# Fitting a nanobody to a lysine-rimmed hydrophobic patch

Exposed leucines surrounded by lysines pose a double problem: a binder must cover the nonpolar surface while accommodating the positive charges beside it. The site here is such a helical face, flanked by loops, on the gammaproteobacterial UPF0102 protein ENJ60_02580.

Target sequence: MIKIKKKQTEKNNLFSLFKQKNNSRSLLGDNAENLAEDFLVRKKFKLIQANFRTKMGEIDRIMLDSRTLVFVEVRYRKNSQVSPIESVDIFKQRKLIKTAKLFLLKYPQYEHYPCRFDVVGLKDLNFSSIIWVKDAFQLEE

Starting nanobody: DVQLVESGGGLVQPGGSLRLSCAASESRFRYDVYAWYRQGPGEQRELVAVIFDDGSTDYADSVKGRFTISRDNAKNMVYLLMSNLRPEDTAVYYCNRIGATPWGQGTQVTVSS

Folding the sequences together gives this model.
């Protein structure tokens, strides 16, 4: 079905809008991602890849927790009352799942690893503000 | 276990076209993600094209604009239309999906002047 593919791809070019919005905030987002990574490294996670970007979306960090592949979404919301998992809506989850599937297709050595998605929320740029939601959603909806 | 059978390869001149076919044996085909890979002589297998169950697609930079992946859910088929072929596209082409093991035998595409 050609029309759905073309229209969805053209309609859902959120990367352009995200780039425009990040012009003044990209340093804070980068700092939050690095802090989340450092937090997980202290938990003995190993970094596989940072900022894995595709046409379908981006995964902030891909980490290894022993032999489990963990796709990490980092949410920095200063003064937010919303939990980190509530801030990752169904559309964002679908994009993350597609992007993770692309990672597994590109790197088949990981295709049989157990996988999960974690959300790391920060209300401030320090470890004490971290809210870590393990296994927030799964590769199959 | 899912069996994926590739076909449609052959010898073609530079600039030519070929359509590869991948027959899937299971009835749940439309809900899976399928991909074409290729492996040239002495090279590692690389991802070439992906098609998701909603019909969205992605491509390796080396084939964008020249290759088109598509699927026919009624026939349980996945296709790769290759246009404007170059000698560097010479490879064994494989169809696969996440979690499908083992790989099929693939189909040889040879582009020579």
């Amino acid at each position: 079905m050609i029309k759905i593919k073309k229209k969805q791809t053209e309609k859902n070019n959120l990367f352009s809008l995200f780039k425009q919005k990040n012009n003044s905030r990209s340093l804070l987002g980068d700092n939050a991602e690095n802090l989340a990574e450092d937090f997980l490294v202290r938990k003995k996670f190993k970094l596989i890849q940072a900022n894995f970007r595709t046409k379908m979306g981006e995964i902030d960090r891909i980490m290894l927790d022993s032999r489990t592949l963990v796709f990490v979404e980092v949410r920095y919301r200063k003064n937010s009352q919303v939990s980190p998992i509530e801030s990752v809506d169904i559309f964002k989850q679908r994009k993350l799942i597609k992007t993770a599937k692309l990672f597994l297709l590109k790197y088949p050595q990981y295709e049989h690893y157990p996988c999960r998605f974690d959300v790391v929320g920060l209300k401030d740029l320090n470890f004490s503000s971290i809210i870590w939601v393990k296994d927030a959603f799964q590769l199959e909806e | 276990d899912v069996q994926l059978v590739e076909s449609g390869g052959g010898l073609v001149q530079p600039g030519g076209s070929l359509r590869l076919s991948c027959a899937a044996s299971e009835s749940r085909f439309r809900y899976d993600v399928y991909a074409w890979y290729r492996q040239g002589p002495g090279e590692q297998r690389e991802l070439v094209a992906v098609i998701f169950d909603d019909g969205s697609t992605d491509y390796a930079d080396s084939v964008k604009g020249r290759f088109t992946i598509s699927r026919d859910n009624a026939k349980n088929m996945v296709y790769l239309l290759m246009s404007n072929l170059r000698p560097e596209d010479t490879a064994v082409y494989y169809c696969n999906r996440i979690g499908a093991t083992p790989w099929g035998q693939g189909t040889q595409v040879t582009v020579s002047s």

Every structure is modeled, so read each effect on binding as a prediction, not a measurement. Numbering runs sequentially along each chain, without an antibody scheme. Each step modifies the parent, the best design so far.

## 1. Position 98

With leucine in place of the binder's Ile98, in CDR3, predicted binding becomes tighter. Isoleucine rests against target Lys101 and Leu105; leucine keeps both and adds Leu104. Branching farther from the backbone may let it settle better on this surface. The variant becomes the parent.

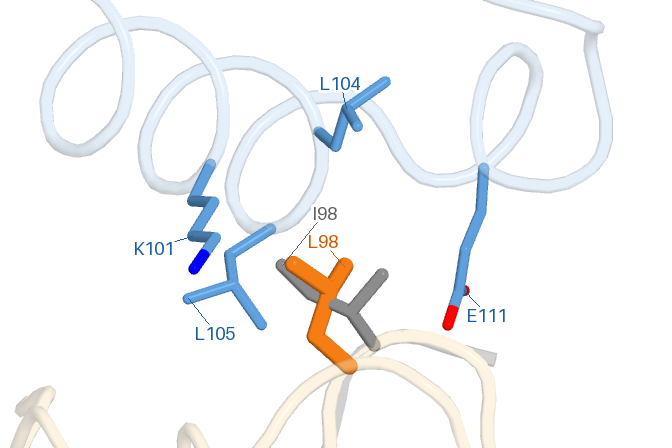
Leucine in place of Ile98 near target Lys101, Leu104, Leu105 and Glu111, with the old side chain gray, the new one orange and target residues blue. Throughout, dashed lines are the polar contacts of just the one model drawn; only those that persist from model to model count as bonds in the text.

## 2. Positions 54 and 97

According to the model, asparagine in place of Asp54 (CDR2) with glutamine in place of Arg97 (CDR3) greatly decreases binding. No reliable pose emerges. In the parent, Asp54 forms a salt bridge with target Lys98, while Arg97 only grazes target Glu111. Losing the bridge is a plausible cause, but the substitutions are not separated.

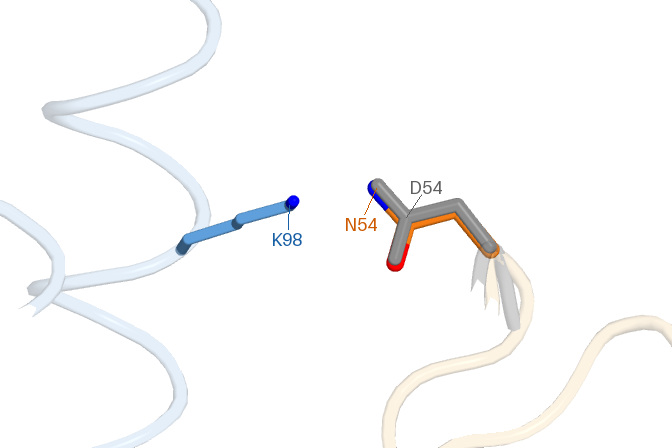
Asparagine in place of Asp54 near target Lys98, overlaid on the parent's pose.

## 3. Position 100

The variant with serine in place of Ala100, in CDR3, is predicted to bind about as well as the parent. Alanine skims target Glu111 and His112; serine hydrogen-bonds to Glu111 through its backbone. An exposed bond may gain little over one to water. Ala100 stays.

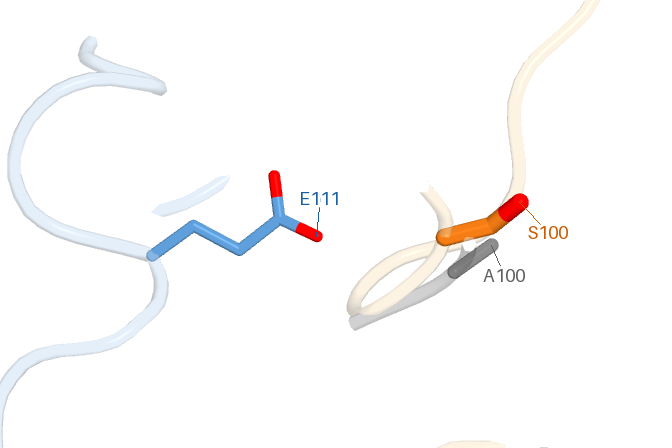
Serine in place of Ala100 near target Glu111.

## 4. Position 56

Once arginine stands in place of Ser56, in CDR2, the binder is expected to hold far more loosely. Serine hydrogen-bonds to target Lys98, whereas the variant has no dependable pose. A bulky positive side chain beside that lysine probably brings repulsion and crowding.

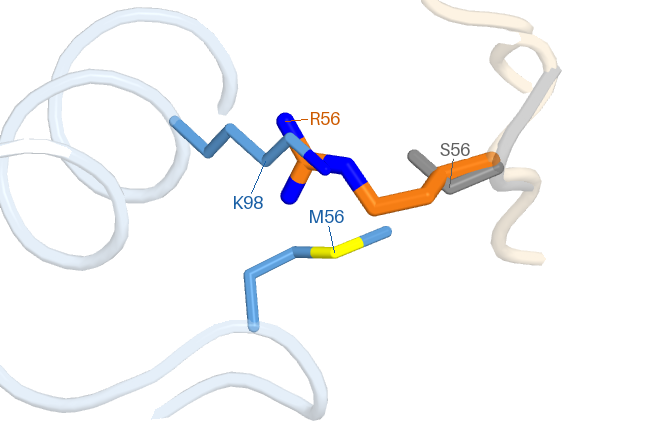
Arginine in place of Ser56 near target Met56 and Lys98, overlaid on the parent's pose.

## 5. Positions 57 and 98

In the model, isoleucine in place of both Thr57 (CDR2) and Leu98 leaves binding essentially unaffected. Thr57's backbone hydrogen bond to target Lys55 gives way to a glancing contact with Met56. Binder Asp58 also leaves Lys55, and binder Lys64 approaches that like charge.

Possibly in compensation, binder Arg30 hydrogen-bonds to the backbone of target Glu111 and Tyr113. Ile98 keeps leucine's partners and adds Glu111, so reaching Leu104 is not unique to leucine. The parent stands.

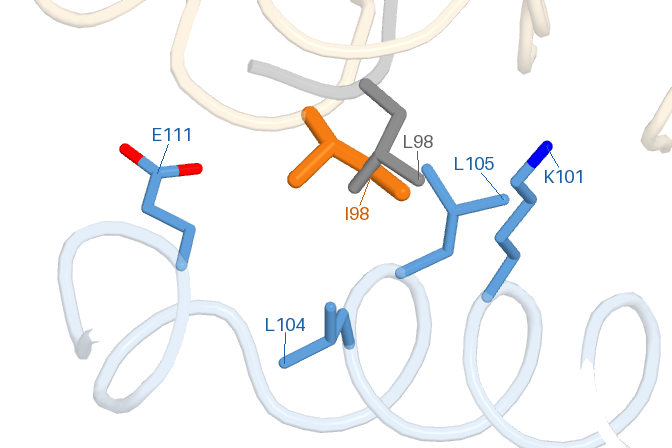
Isoleucine in place of Leu98 near target Lys101, Leu104, Leu105 and Glu111.

## 6. Positions 52 and 98

Tyrosine in place of Phe52 (CDR2) with valine in place of Leu98 gives a far worse predicted binder. Its placement is uncertain. The parent's Phe52 lies against target Met56, Lys98 and Lys101, and Leu98 covers Lys101, Leu104 and Leu105. A buried hydroxyl, a shortened side chain or both could be responsible.

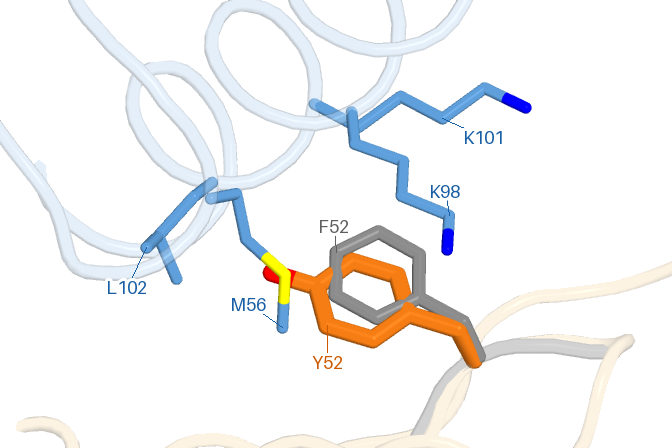
Tyrosine in place of Phe52 near target Met56, Lys98, Lys101 and Leu102, overlaid on the parent's pose.

## 7. Positions 33 and 50

With glycine in place of Val33 (CDR1) and isoleucine in place of Val50 (CDR2), computed binding is much looser. The model settles on no convincing complex. Val33 only brushes target Lys101 and Leu105, while Val50 sits against Leu102 and Leu105. Glycine may loosen its loop, or isoleucine may overfill the space.

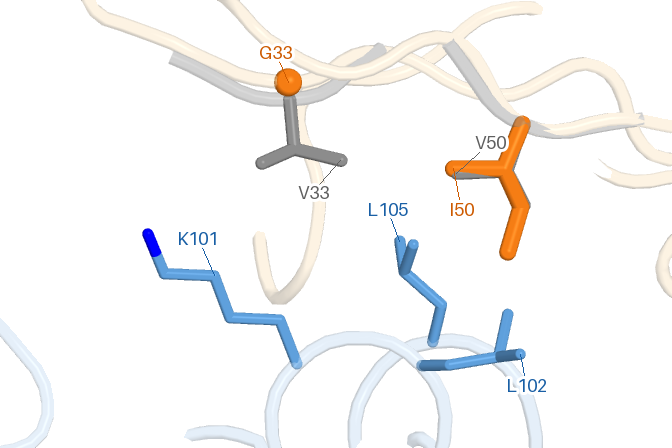
Glycine and isoleucine in place of Val33 and Val50 near target Lys101, Leu102 and Leu105, overlaid on the parent's pose.

## 8. Positions 54 and 56

The model indicates that valine in place of Asp54 with arginine in place of Ser56 sharply decreases binding. Both original side chains engage target Lys98, and the variant lacks a trustworthy pose. Arginine alone does similar damage in step 4, so valine's share is unknown.

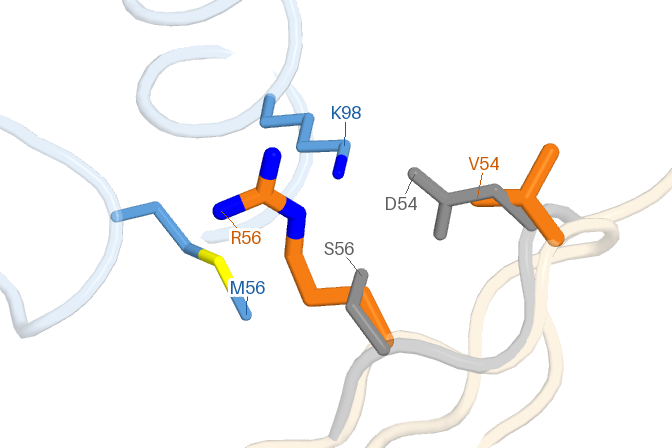
Valine and arginine in place of Asp54 and Ser56 near target Met56 and Lys98, overlaid on the parent's pose.

## 9. Positions 56 and 58

Aspartate in place of Ser56 with valine in place of Asp58, both in CDR2, makes a better predicted binder than the parent. Serine's hydrogen bond to target Lys98 becomes a salt bridge, and Asp56 also touches target Met56. Position 58 trades contact with Lys55 for nonpolar packing on Met56 and Leu102.

Each side chain seems matched to its surroundings, acid to lysine and hydrocarbon to hydrophobic surface, though neither can be credited alone. Both enter the new parent.

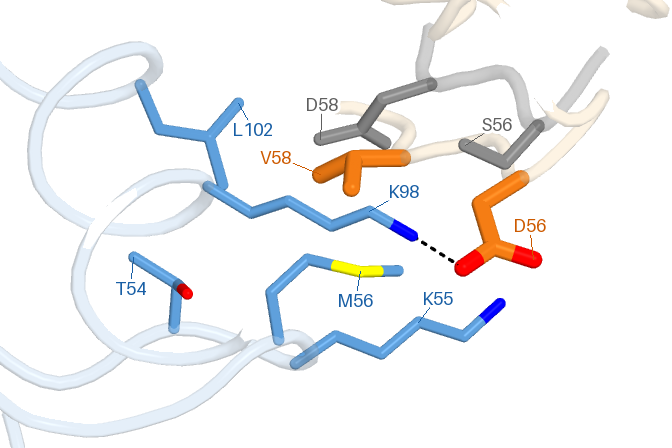
Aspartate and valine in place of Ser56 and Asp58 near target Lys55, Met56, Lys98 and Leu102.

## 10. Position 33

With threonine in place of Val33, the binder is expected to bind about as before. Valine leans on target Lys101 in this parent; the similarly shaped threonine only grazes Lys101 and Leu105, and binder Tyr31 loses target Leu139. These contacts appear to matter little. The parent is unchanged.

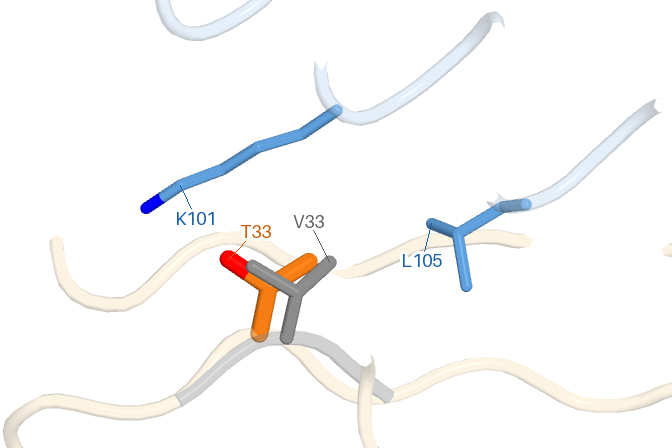
Threonine in place of Val33 near target Lys101 and Leu105.

## 11. Position 50

According to the model, leucine in place of Val50 greatly decreases binding. Valine fits against target Leu102 and Leu105, but leucine finds no lasting contact and the pose shifts. Binder Ala35, Tyr37 and Leu47 all lose Leu105, the last two meeting target Leu14 and Leu17 instead. The space probably cannot take a larger side chain, which would also fit step 7.

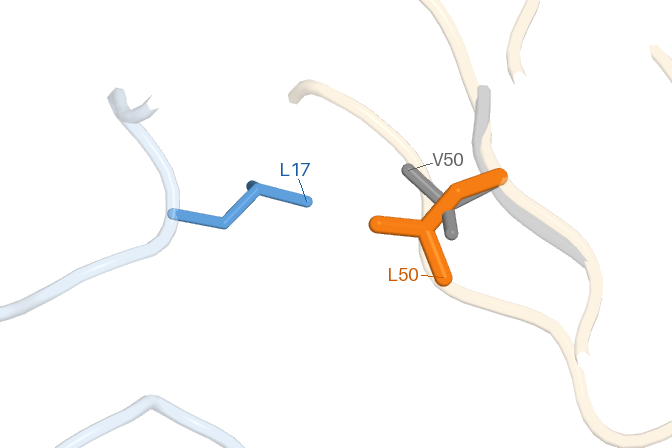
Leucine in place of Val50 with target Leu17, the parent overlaid on the new pose.

## 12. Position 99

The variant with lysine in place of Gly99, in CDR3, roughly equals the parent in predicted binding. Glycine skims target Glu111 and His112; lysine bonds to Glu111 through its backbone, without forming a salt bridge. Binder Tyr31 and Ala35 lose target Leu139 and Leu105, respectively, perhaps offsetting any gain. Gly99 stays.

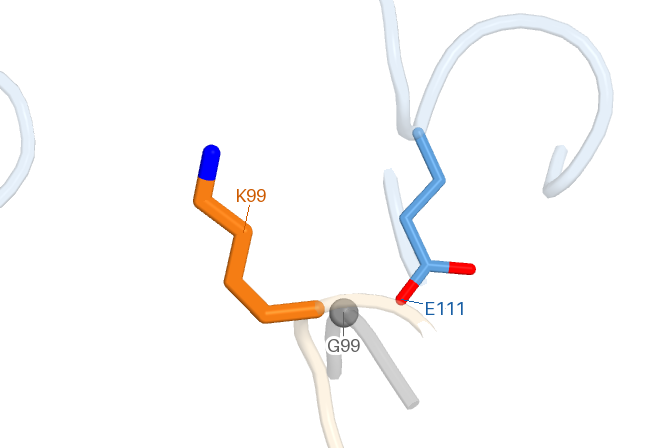
Lysine in place of Gly99 near target Glu111.

## 13. Position 52

Once tryptophan stands in place of Phe52, modeled binding is looser. The larger ring keeps target Met56, Lys98 and Leu102 but loses Lys101. Phenylalanine seems to fit better among these side chains, including the lysines' hydrocarbon stems, and it is retained.

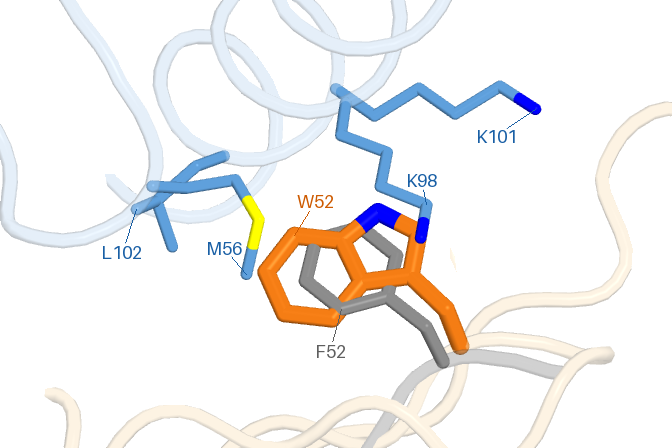
Tryptophan in place of Phe52 near target Met56, Lys98, Lys101 and Leu102.

## 14. Position 98

In the model, phenylalanine in place of Leu98 leaves binding about the same. The ring keeps target Lys101, Leu104 and Leu105 and reaches Leu139. Meanwhile, binder Tyr31 loses Leu139, Ala35 loses Leu105 and Phe52 loses Lys101. The extra bulk apparently just redistributes contact, and leucine stays.

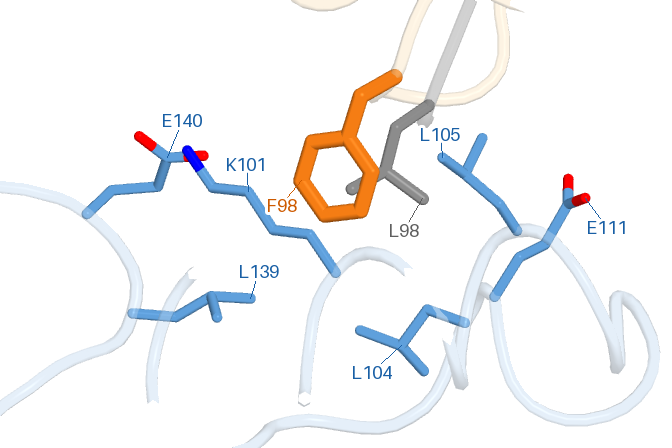
Phenylalanine in place of Leu98 near target Lys101, Leu104, Leu105 and Leu139.

## 15. Positions 32 and 33

Tyrosine in place of Asp32 with threonine in place of Val33, both in CDR1, gives a better predicted binder. Neither residue at position 32 contacts the target consistently, and Thr33 touches target Lys101 more lightly than valine does. Binder Val58 gains target Lys55, while Tyr31 loses Leu139.

Threonine alone is neutral in step 10, which points to tyrosine or the combination, but the contacts offer no clear explanation. Both substitutions carry forward.

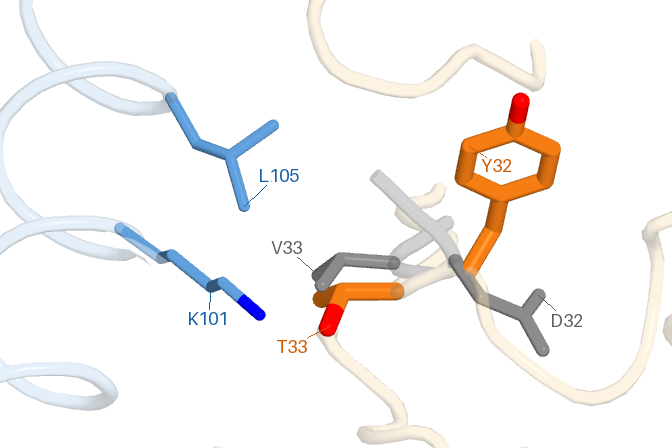
Tyrosine and threonine in place of Asp32 and Val33 near target Lys101 and Leu105.

## 16. Positions 98 and 99

With phenylalanine in place of Leu98 and proline in place of Gly99, predicted binding is much as before. The ring keeps target Lys101, Leu104 and Leu105, exchanging Glu111 for Leu139 and Glu140. Proline, which lacks an amide hydrogen, loses this parent's backbone bond from Gly99 to Glu111 and only brushes Glu140. Binder Ala100 now meets Glu111. Gains and losses seem to cancel, so the parent stands.

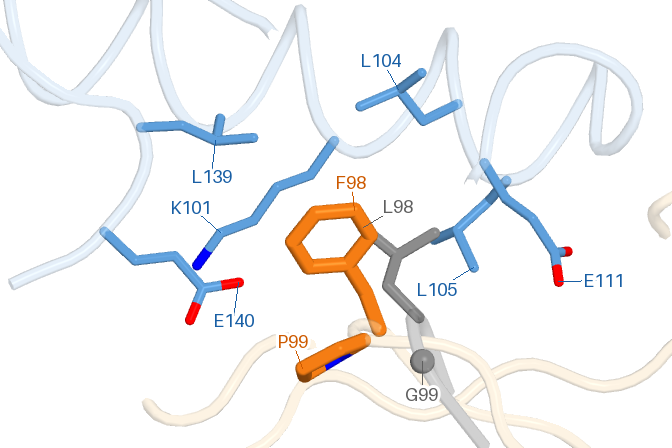
Phenylalanine and proline in place of Leu98 and Gly99 near target Lys101, Leu104, Leu105, Glu111, Leu139 and Glu140.

## The resulting nanobody

The best design comes from step 15 and carries Tyr32, Thr33, Asp56, Val58 and Leu98. It has a confidently modeled interface and is predicted to bind far better than the starting nanobody.

Final sequence: DVQLVESGGGLVQPGGSLRLSCAASESRFRYYTYAWYRQGPGEQRELVAVIFDDGDTVYADSVKGRFTISRDNAKNMVYLLMSNLRPEDTAVYYCNRLGATPWGQGTQVTVSS

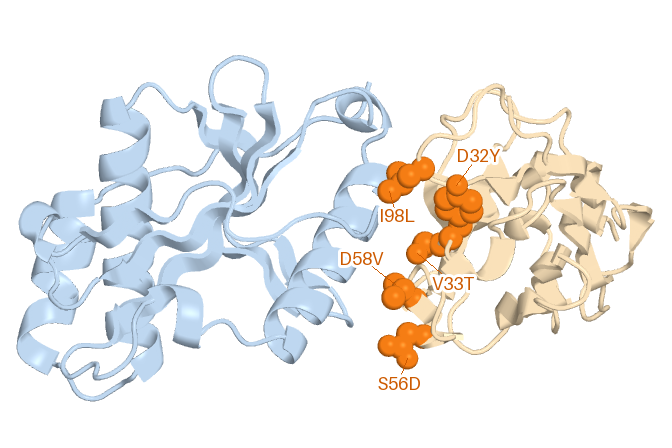
The final complex, with the target pale blue, the binder pale orange and side chains that differ from the start as orange spheres.

## What this target wants

The predictions favor closely fitted nonpolar cover for target Leu102 and Leu105. Binder Ala35, Tyr37, Leu47, Val50 and Leu98 surround Leu105, with Tyr37 also hydrogen-bonding to its backbone, while Val50, Phe52 and Val58 cover Leu102. Keep valine at binder position 50 and phenylalanine at 52, where larger side chains fare worse. Position 98 suits leucine and tolerates phenylalanine.

At the rim, the models favor binder Asp54 and Asp56 paired with target Lys98, alongside Val58 against target Met56. Avoid arginine at binder position 56. Tyr32 with Thr33 is favored for unclear reasons, whereas the substitutions tried at binder positions 99 and 100, near target Glu111, bring no clear predicted gain.